Q: The target is a DUF1826 domain-containing protein from Alphaproteobacteria.

Target sequence: MEVIELPGADCPVAIVDGLAATPERWREQAVGGDYAHRGDFYPGQRKPVDPAYFQDIGQRLGAIMRSVFGCRNSLKVDRALYSIVSTQPDQLSLAQCIPHIDDVAPGSYAMVHYLAHTAFGGTAFYRQRSTGFAQVAAAQHRTYLAALESDLAAHGRPAPGYIQGDTLAFAQIGSVDFAYNRAVIYPGNLLHCSIARPDVGHPDDPLAGRLTIAGFFHAD

Starting minibinder: MKIIYYDDMSLAEKIKAKASELMREAYDKGNLRLYEEHVEKVSKILKGKADDEVTEEDLKKVEKLL

Predicted starting complex, target first:
């Protein structure tokens, strides 16, 4: 297990290899079912994950939450989704061309579990240049949004495309490489996005595409 | 560490999970003003209630925002 610190953030990011005992089981269960096309929202497709997934990873995830994030009591699973980054770069919405957060609440966490054998792009973390925010808690959220509107007015809209490194409004402050059965775990208020490699394409097939499980939970 | 699934959560925990889902929906839609609206609506429903004061009706009201 590796722990990295991000400049401008007051929290660690945890990186674990071999998260699942049976990663091929979860890849097999990614096939079929009804994926929702998120259109302007997520740049691809999502499908609910079988609750048995958290039974498989739960002891290891619990140990990480205790040792890295100081959570001693419980982990409450909000939801988990198979996710495939399949939107073509020229079809991305404005929101999909900038970093985002998942939640402003303390004790809210996200996990991305990489389940593709192809080495796609991983996950990148950002700081908003104008405010210096890498984490956007509830108290900072109005300031973050006002600064985002001001930045768009000053710099114009970003060109359609998956984010690669620094932008005019955001500085990349860290990243995690994609690796089969690796997971990255971080507080939900961190600015982040998926890294998509243009040279490997954006297949929509669960077994050929950039397959992940995104897990969202609260822990204390 | 104990892992708790949605059906086994307390009423207060279910409300928190649904509120978190609303926050994520707003960001997935790229509509950050929708996020602020969700925060305000959830706050009005809960009215500063402690965890042991929330009700099934509070949960239903939060669910309707989804």
């Amino acid at each position: 297990m590796e722990v990295i610190e991000l400049p401008g953030a007051d929290c660690p990011v945890a990186i674990v290899d071999g998260l699942a005992a049976t990663p091929e089981r979860w890849r097999e269960q990614a096939v079929g079912g009804d994926y929702a096309h998120r259109g302007d929202f997520y740049p691809g497709q999502r499908k609910p994950v079988d609750p048995a997934y958290f039974q498989d990873i739960g002891q290891r995830l619990g140990a990480i939450m205790r040792s890295v994030f100081g959570c001693r009591n419980s982990l409450k699973v909000d939801r988990a989704l198979y996710s495939i980054v399949s939107t073509q770069p020229d079809q991305l919405s404005l929101a999909q061309c900038i970093p985002h957060i998942d939640d402003v609440a303390p004790g809210s966490y996200a996990m991305v579990h990489y389940l593709a054998h192809t080495a796609f792009g991983g996950t990148a973390f950002y700081r908003q240049r104008s405010t210096g925010f890498a984490q956007v808690a509830a108290a900072q959220h109005r300031t973050y949004l006002a600064a985002l509107e001001s930045d768009l007015a000053a710099h114009g809209r970003p060109a359609p495309g998956y984010i690669q490194g620094d932008t005019l409004a955001f500085a990349q402050i860290g990243s995690v490489d994609f690796a089969y059965n690796r997971a990255v775990i971080y507080p939900g208020n961190l600015l982040h996005c998926s890294i998509a490699r243009p040279d490997v394409g954006h297949p929509d097939d669960p077994l050929a595409g950039r397959l992940t499980i995104a897990g969202f939970f609260h822990a204390d | 560490m104990k892992i708790i699934y949605y059906d086994d959560m307390s009423l207060a925990e279910k409300i928190k999970a649904k509120a978190s889902e609303l926050m994520r929906e707003a960001y997935d839609k790229g509509n950050l003003r929708l996020y602020e609206e969700h925060v305000e609506k959830v706050s009005k429903i809960l009215k500063g209630k402690a965890d042991d004061e929330v009700t099934e009706e509070d949960l239903k009201k939060v669910e309707k925002l989804l």

All structures and binding effects here are model predictions, so experiments might show something different.

What does the binder mutation E13→W do?

A: This mutant is predicted to bind worse. In the parent sequence, E13 on helix 1 lies against target K76 and forms a salt bridge with it. Tryptophan cannot pair with that charge, which may explain the loss, although the mutant has no reliably modelled position on the target.

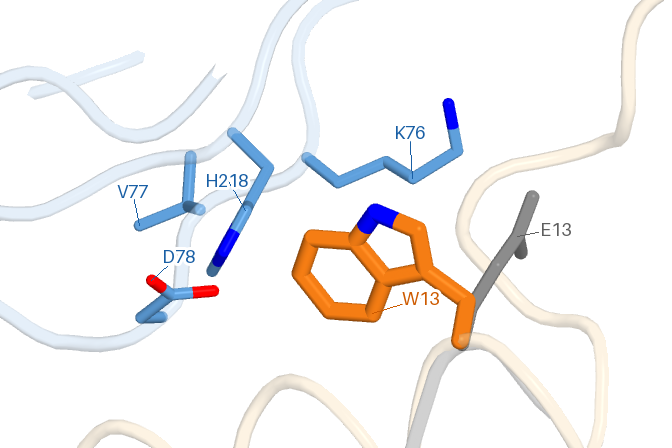
E13→W overlaid on the parent's pose, with the old side chain gray, the new one orange and target K76, V77, D78 and H218 blue. Only one of the repeated predictions is pictured each time, with dashes for its possible hydrogen bonds; the discussion ignores those that don't recur across predictions.

Q: What about G30→E, in the loop between the helices?

A: It is expected to be a stronger binder, and becomes the parent sequence. Glycine only grazes target A95, whereas glutamate reaches target I98, H100 and L148 and hydrogen-bonds to Y144. Binder Y27 also gains contact with target D102 and D103. The new side chain probably helps by filling unused space and supplying a polar partner.

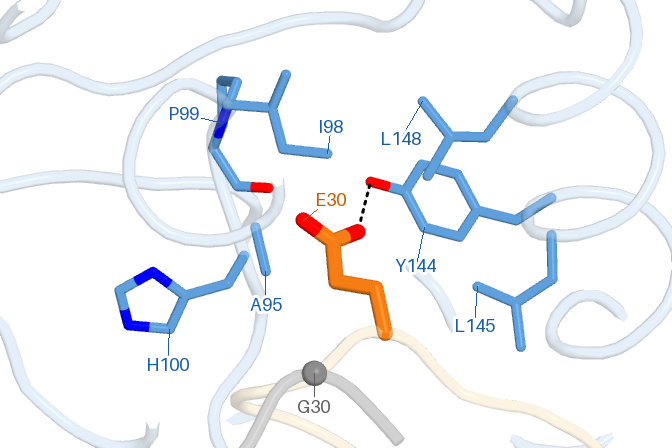
G30→E, with the old binder overlaid on the new pose, near target I98, H100, Y144 and L148.

Q: How does E36→Y on helix 2 fare?

A: The mutant is predicted to bind far worse. Binder E36 forms a salt bridge with target R142, which a neutral tyrosine cannot reproduce. That is the likely cost, but the mutant's placement is too uncertain to describe new contacts.

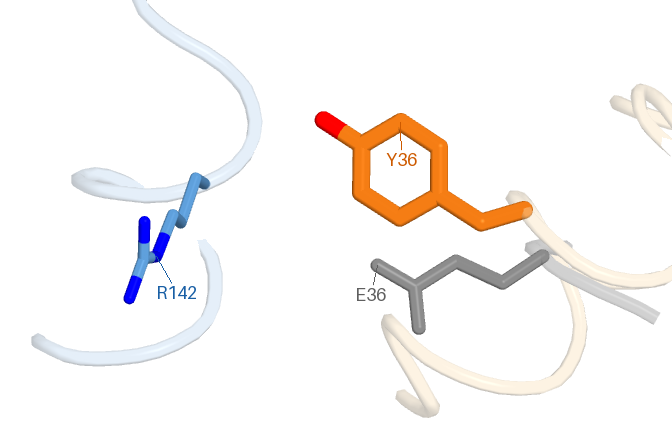
E36→Y beside target R142.

Q: And I4→F, in the binder's strand?

A: A much weaker binder is expected. I4 makes backbone hydrogen bonds with target L75 and V77 while its side chain rests on K76. No dependable bound structure emerges with phenylalanine. Isoleucine's branched shape favors strands, and a bulky ring may unsettle the pairing.

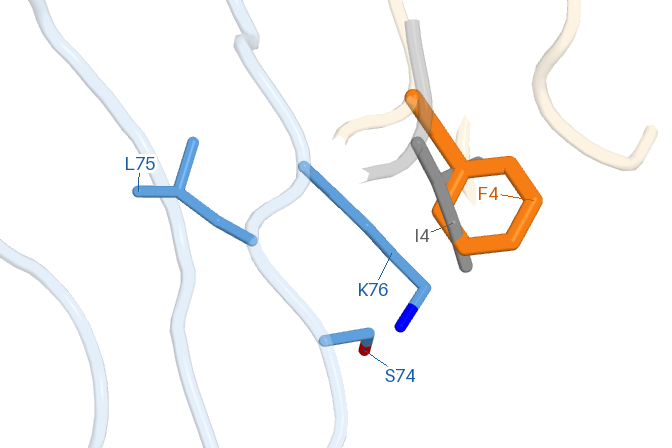
I4→F with target S74, L75 and K76.

Q: What happens with K2→Q in the same strand?

A: It is predicted to bind far worse, with no clear docking position. Binder K2 hydrogen-bonds to target N73 and L75 through its backbone. Glutamine could in principle do the same, so these contacts do not explain the result.

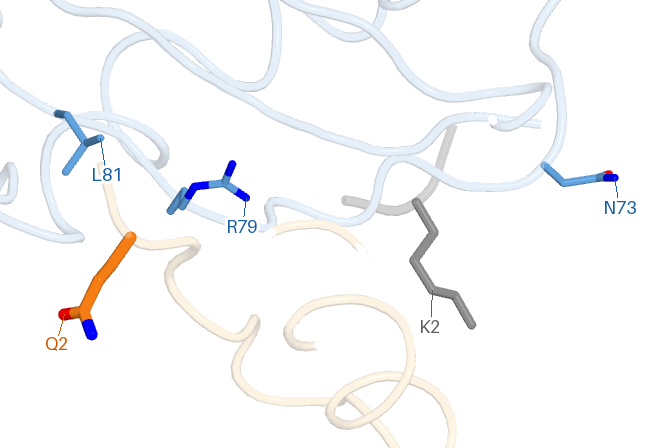
K2→Q overlaid on the parent's pose, with target N73, R79 and L81.

Q: What is the effect of I3→N?

A: This mutant is expected to be a far weaker binder. I3 sits against target G58 and L75, a nonpolar patch that suits isoleucine. The mutant's arrangement is unresolved, but a polar amide would plausibly fit that patch poorly and support the binder's strand less well.

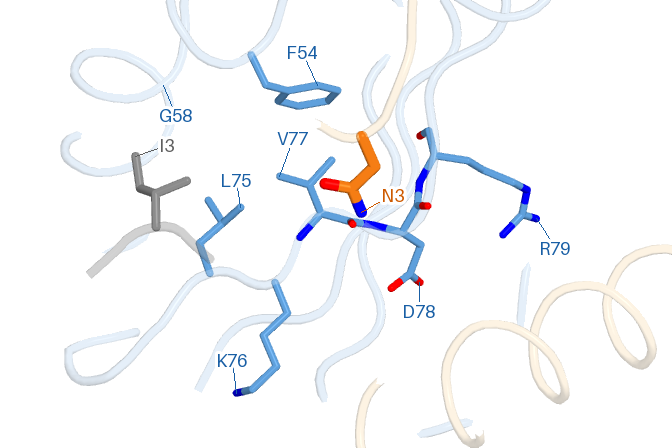
I3→N overlaid on the parent's pose, near target F54, G58, L75 and V77.

Q: How about L32→Y on helix 2?

A: It is predicted to bind worse. Binder L32 nestles against target R142 and L145. Tyrosine may be too large for this spot, although the mutant cannot be placed well enough to confirm that.

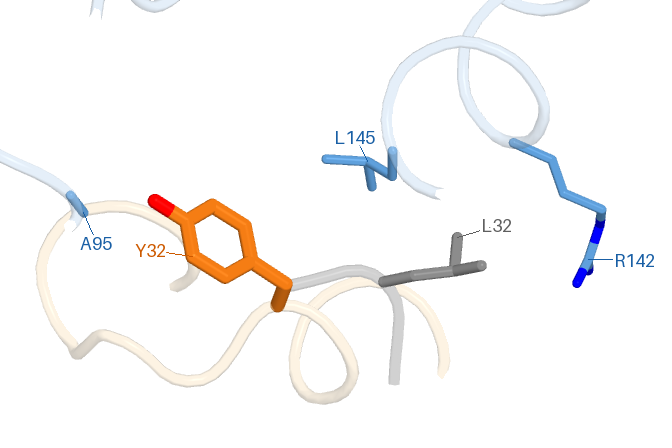
L32→Y overlaid on the parent's pose, with target A95, R142 and L145.

Q: What does E36→W do?

A: The expectation is a much weaker binder, with no trustworthy model of the complex. Like tyrosine, tryptophan removes the charge that pairs with target R142. Both mutants suggest that the salt bridge matters, though neither separates lost charge from added bulk.

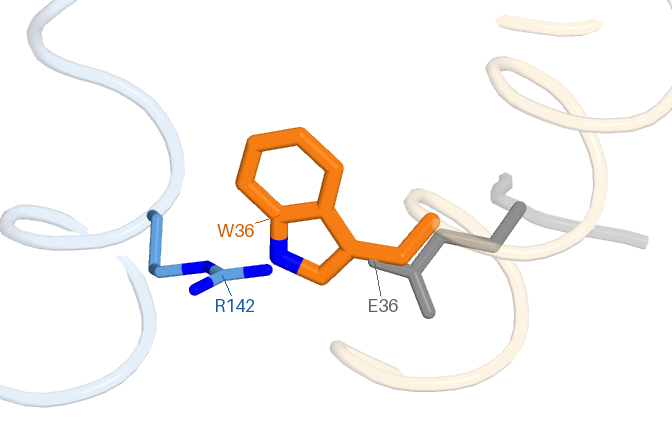
E36→W beside target R142.

Q: And D28→G, near the end of helix 1?

A: This mutant is predicted to bind far better, so the parent sequence now carries G30→E + D28→G. Aspartate rests against target F41, while glycine only brushes F41 and A95, and binder L32 loses its contact with target R142. The contacts alone do not explain the gain. Perhaps it helps to remove a charge from beside an aromatic ring, or glycine lets the helix end more comfortably.

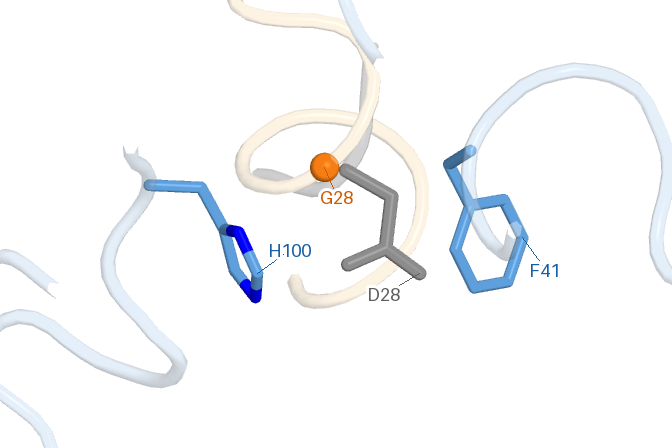
D28→G with target F41 and H100.

Q: What about its neighbor, Y27→M?

A: It is expected to be a weaker binder than the new parent sequence. Y27 spans target I101, D102, D103, V104 and H141. Methionine keeps most of these but loses D102, while binder L32 regains target R142. A broad ring probably covers this target loop better than a slim, flexible chain.

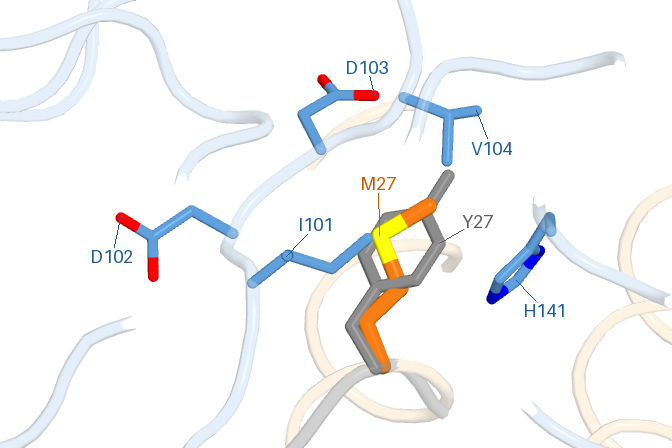
Y27→M among target I101, D102, D103, V104 and H141.

Q: How does L32→V compare?

A: It is predicted to bind much worse. Valine still touches target L145, as leucine does, and binder A17 gains contact with target D78, so no lost partner accounts for the drop. Valine is shorter and less suited to helices, which could loosen the fit of helix 2.

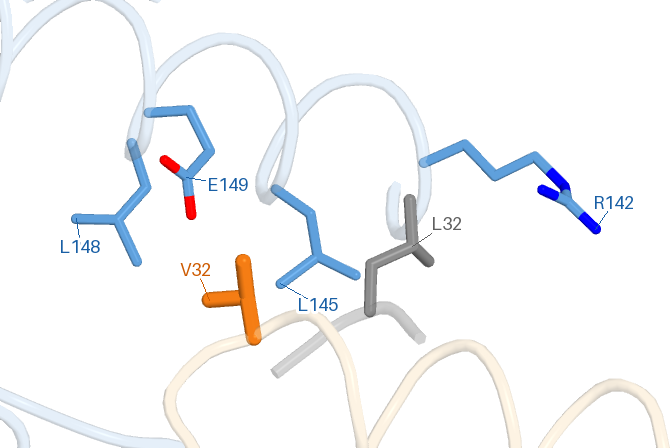
L32→V with target R142, L145, L148 and E149.

Q: What happens with M1→Y at the binder's N-terminus?

A: A far weaker binder is predicted. M1 lies among target G62, M65, R66, C71, R72, S74 and L75. Tyrosine adds contact with target N73 and a hydrogen bond to the S74 backbone, but loses M65 and C71. Hydrogen bonds from binder K2 to target N73 and from binder E30 to target Y144 also disappear. The rigid ring seems unable to settle where methionine does, and may shift the adjoining strand.

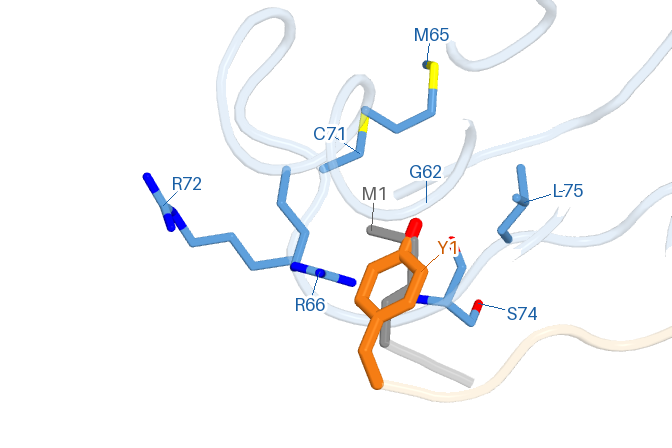
M1→Y among target G62, M65, C71, S74 and L75.

Q: And Y35→H on helix 2?

A: It is predicted to bind about as well, and the parent sequence keeps tyrosine. Either ring lies against target H141, and the mutant adds a contact between binder A17 and target D78. The smaller ring appears sufficient here.

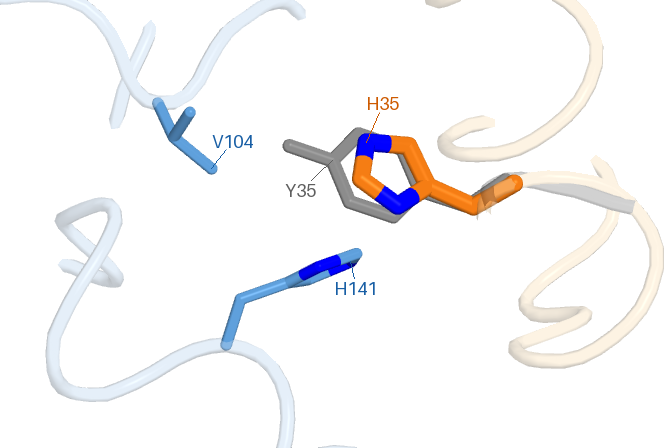
Y35→H with target V104 and H141.

Q: What does R24→L on helix 1 do?

A: This mutant is expected to be a much weaker binder. R24 contacts target D102 and F216, though it sits close to the like charge of R79. Leucine removes that repulsion and touches target F41 and D102, but loses F216. Binder E21 also loses its salt bridge with target R79, and binder M1 and E25 let go of target R66 and F41, respectively. New contacts from binder A17 and E30 to target D78 and L94 apparently cannot compensate. Arginine's reach and charge may suit this partly acidic surface.

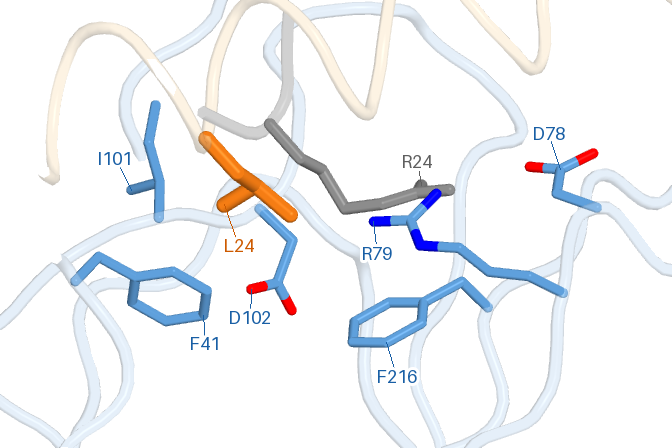
R24→L with target F41, D78, R79, D102 and F216.

Q: How does L32→Y fare now that the parent sequence includes D28→G?

A: Here it is predicted to bind far worse. Tyrosine keeps leucine's contact with target L145 and adds L148, but binder Y27 loses target D102, D103 and V104. Meanwhile binder M23 meets target D103 and H141. The larger ring seems to reposition the helices, gaining a local contact at the expense of Y27.

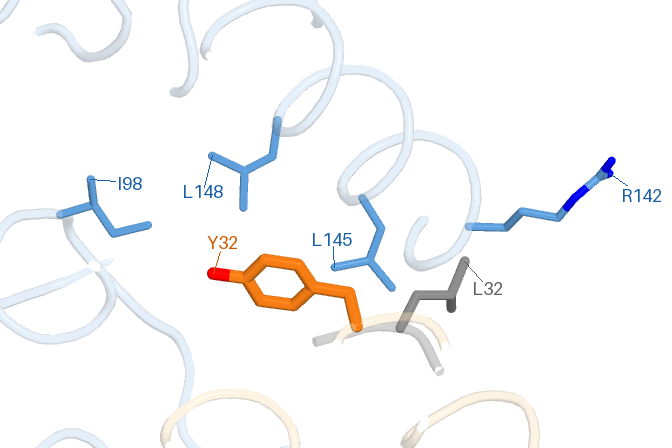
L32→Y with target I98, R142, L145 and L148.

Q: What about E30→Y?

A: It is expected to be a far weaker binder. Tyrosine keeps contact with target I98, H100 and L148, spreads onto A95, P99, Y144 and L145, and hydrogen-bonds to the backbone of I98, P99 and H100. However, glutamate's hydrogen bond to target Y144 is gone. Losing that bond or accommodating the ring may be costly, but the contacts give no clear reason for so large a drop.

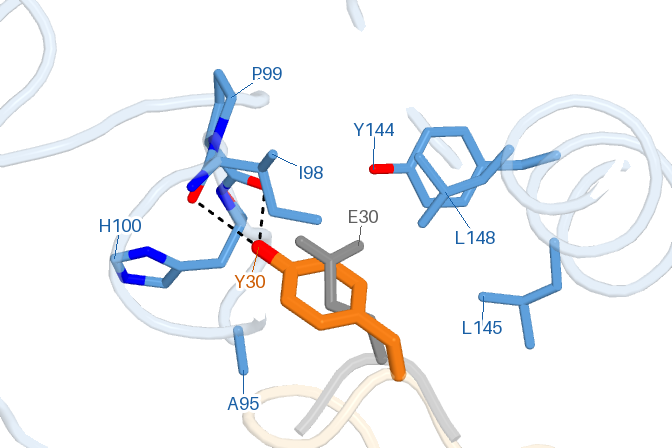
E30→Y among target I98, P99, H100, Y144 and L148.

Q: And S20→R on helix 1?

A: This mutant is predicted to bind better, and the mutation joins the parent sequence. Serine hydrogen-bonds to target D103, whereas arginine forms a salt bridge with target D78. Binder A17 and L32 gain contact with target D78 and R142, respectively, while binder M1 and E25 lose target R66 and F41. A long, positive side chain probably complements this acidic spot better.

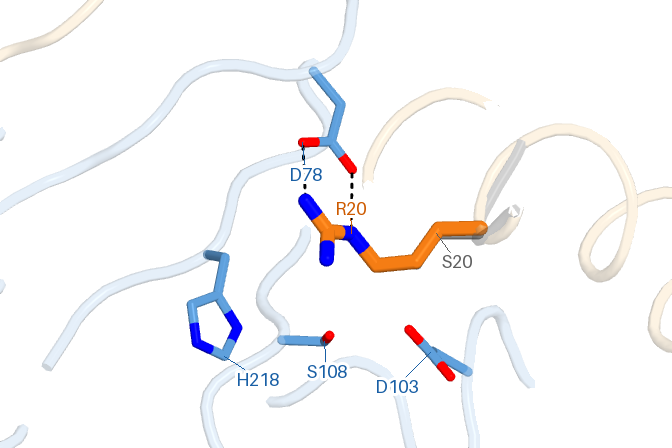
S20→R with target D78, D103, S108 and H218.

Q: What is the effect of K18→L on the same helix?

A: A much weaker binder is expected. K18 has no consistent contact with the target, and the mutant cannot be docked with confidence, so the interface offers no explanation. An effect on the binder's own fold is possible.

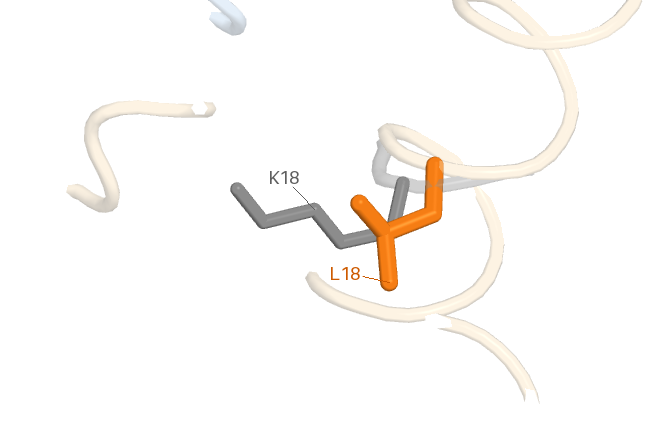
K18→L overlaid on the parent's pose, with no target residue near enough to show.

Q: Which sequence ranks best overall?

A: The one carrying S20→R + D28→G + G30→E. It is predicted to bind far better than the starting minibinder, with a confidently modelled interface.

Final sequence: MKIIYYDDMSLAEKIKAKARELMREAYGKENLRLYEEHVEKVSKILKGKADDEVTEEDLKKVEKLL

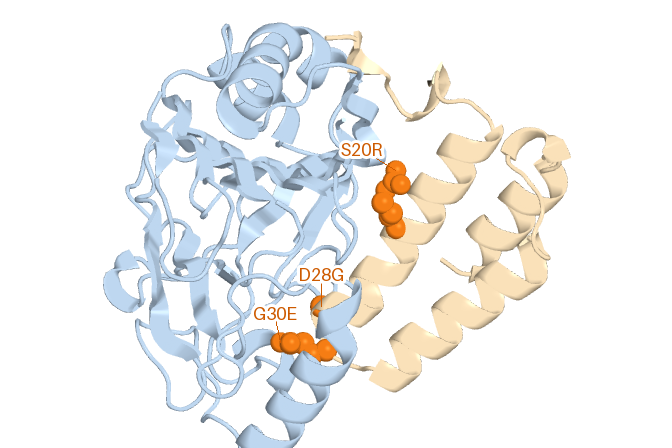
The final complex, with the target pale blue, the binder pale orange and S20→R + D28→G + G30→E as orange spheres.

Q: What does this target want from a binder?

A: The predictions favor a binder strand paired with the backbone of target N73, L75 and V77, with flexible, nonpolar methionine at binder position 1 and isoleucines at 3 and 4. They also favor complementary charges along the helices: binder E13 with target K76, E21 with target R79, E36 with target R142, and both R20 and R24 with target D78 in the final complex.

Around the binder's connecting loop, the preferred residues are tyrosine at 27 to cover target I101 through V104, glycine at 28, glutamate at 30 to hydrogen-bond with target Y144, and leucine at 32 against target L145. Binder position 35 accepts tyrosine or histidine.

The predictions argue against large aromatic rings at binder positions 1, 4, 13, 30, 32 and 36, even where they add contacts. They also disfavor asparagine at 3, leucine at 24, methionine at 27 and valine at 32, and support keeping binder K2 and K18, although contacts do not reveal why those lysines matter.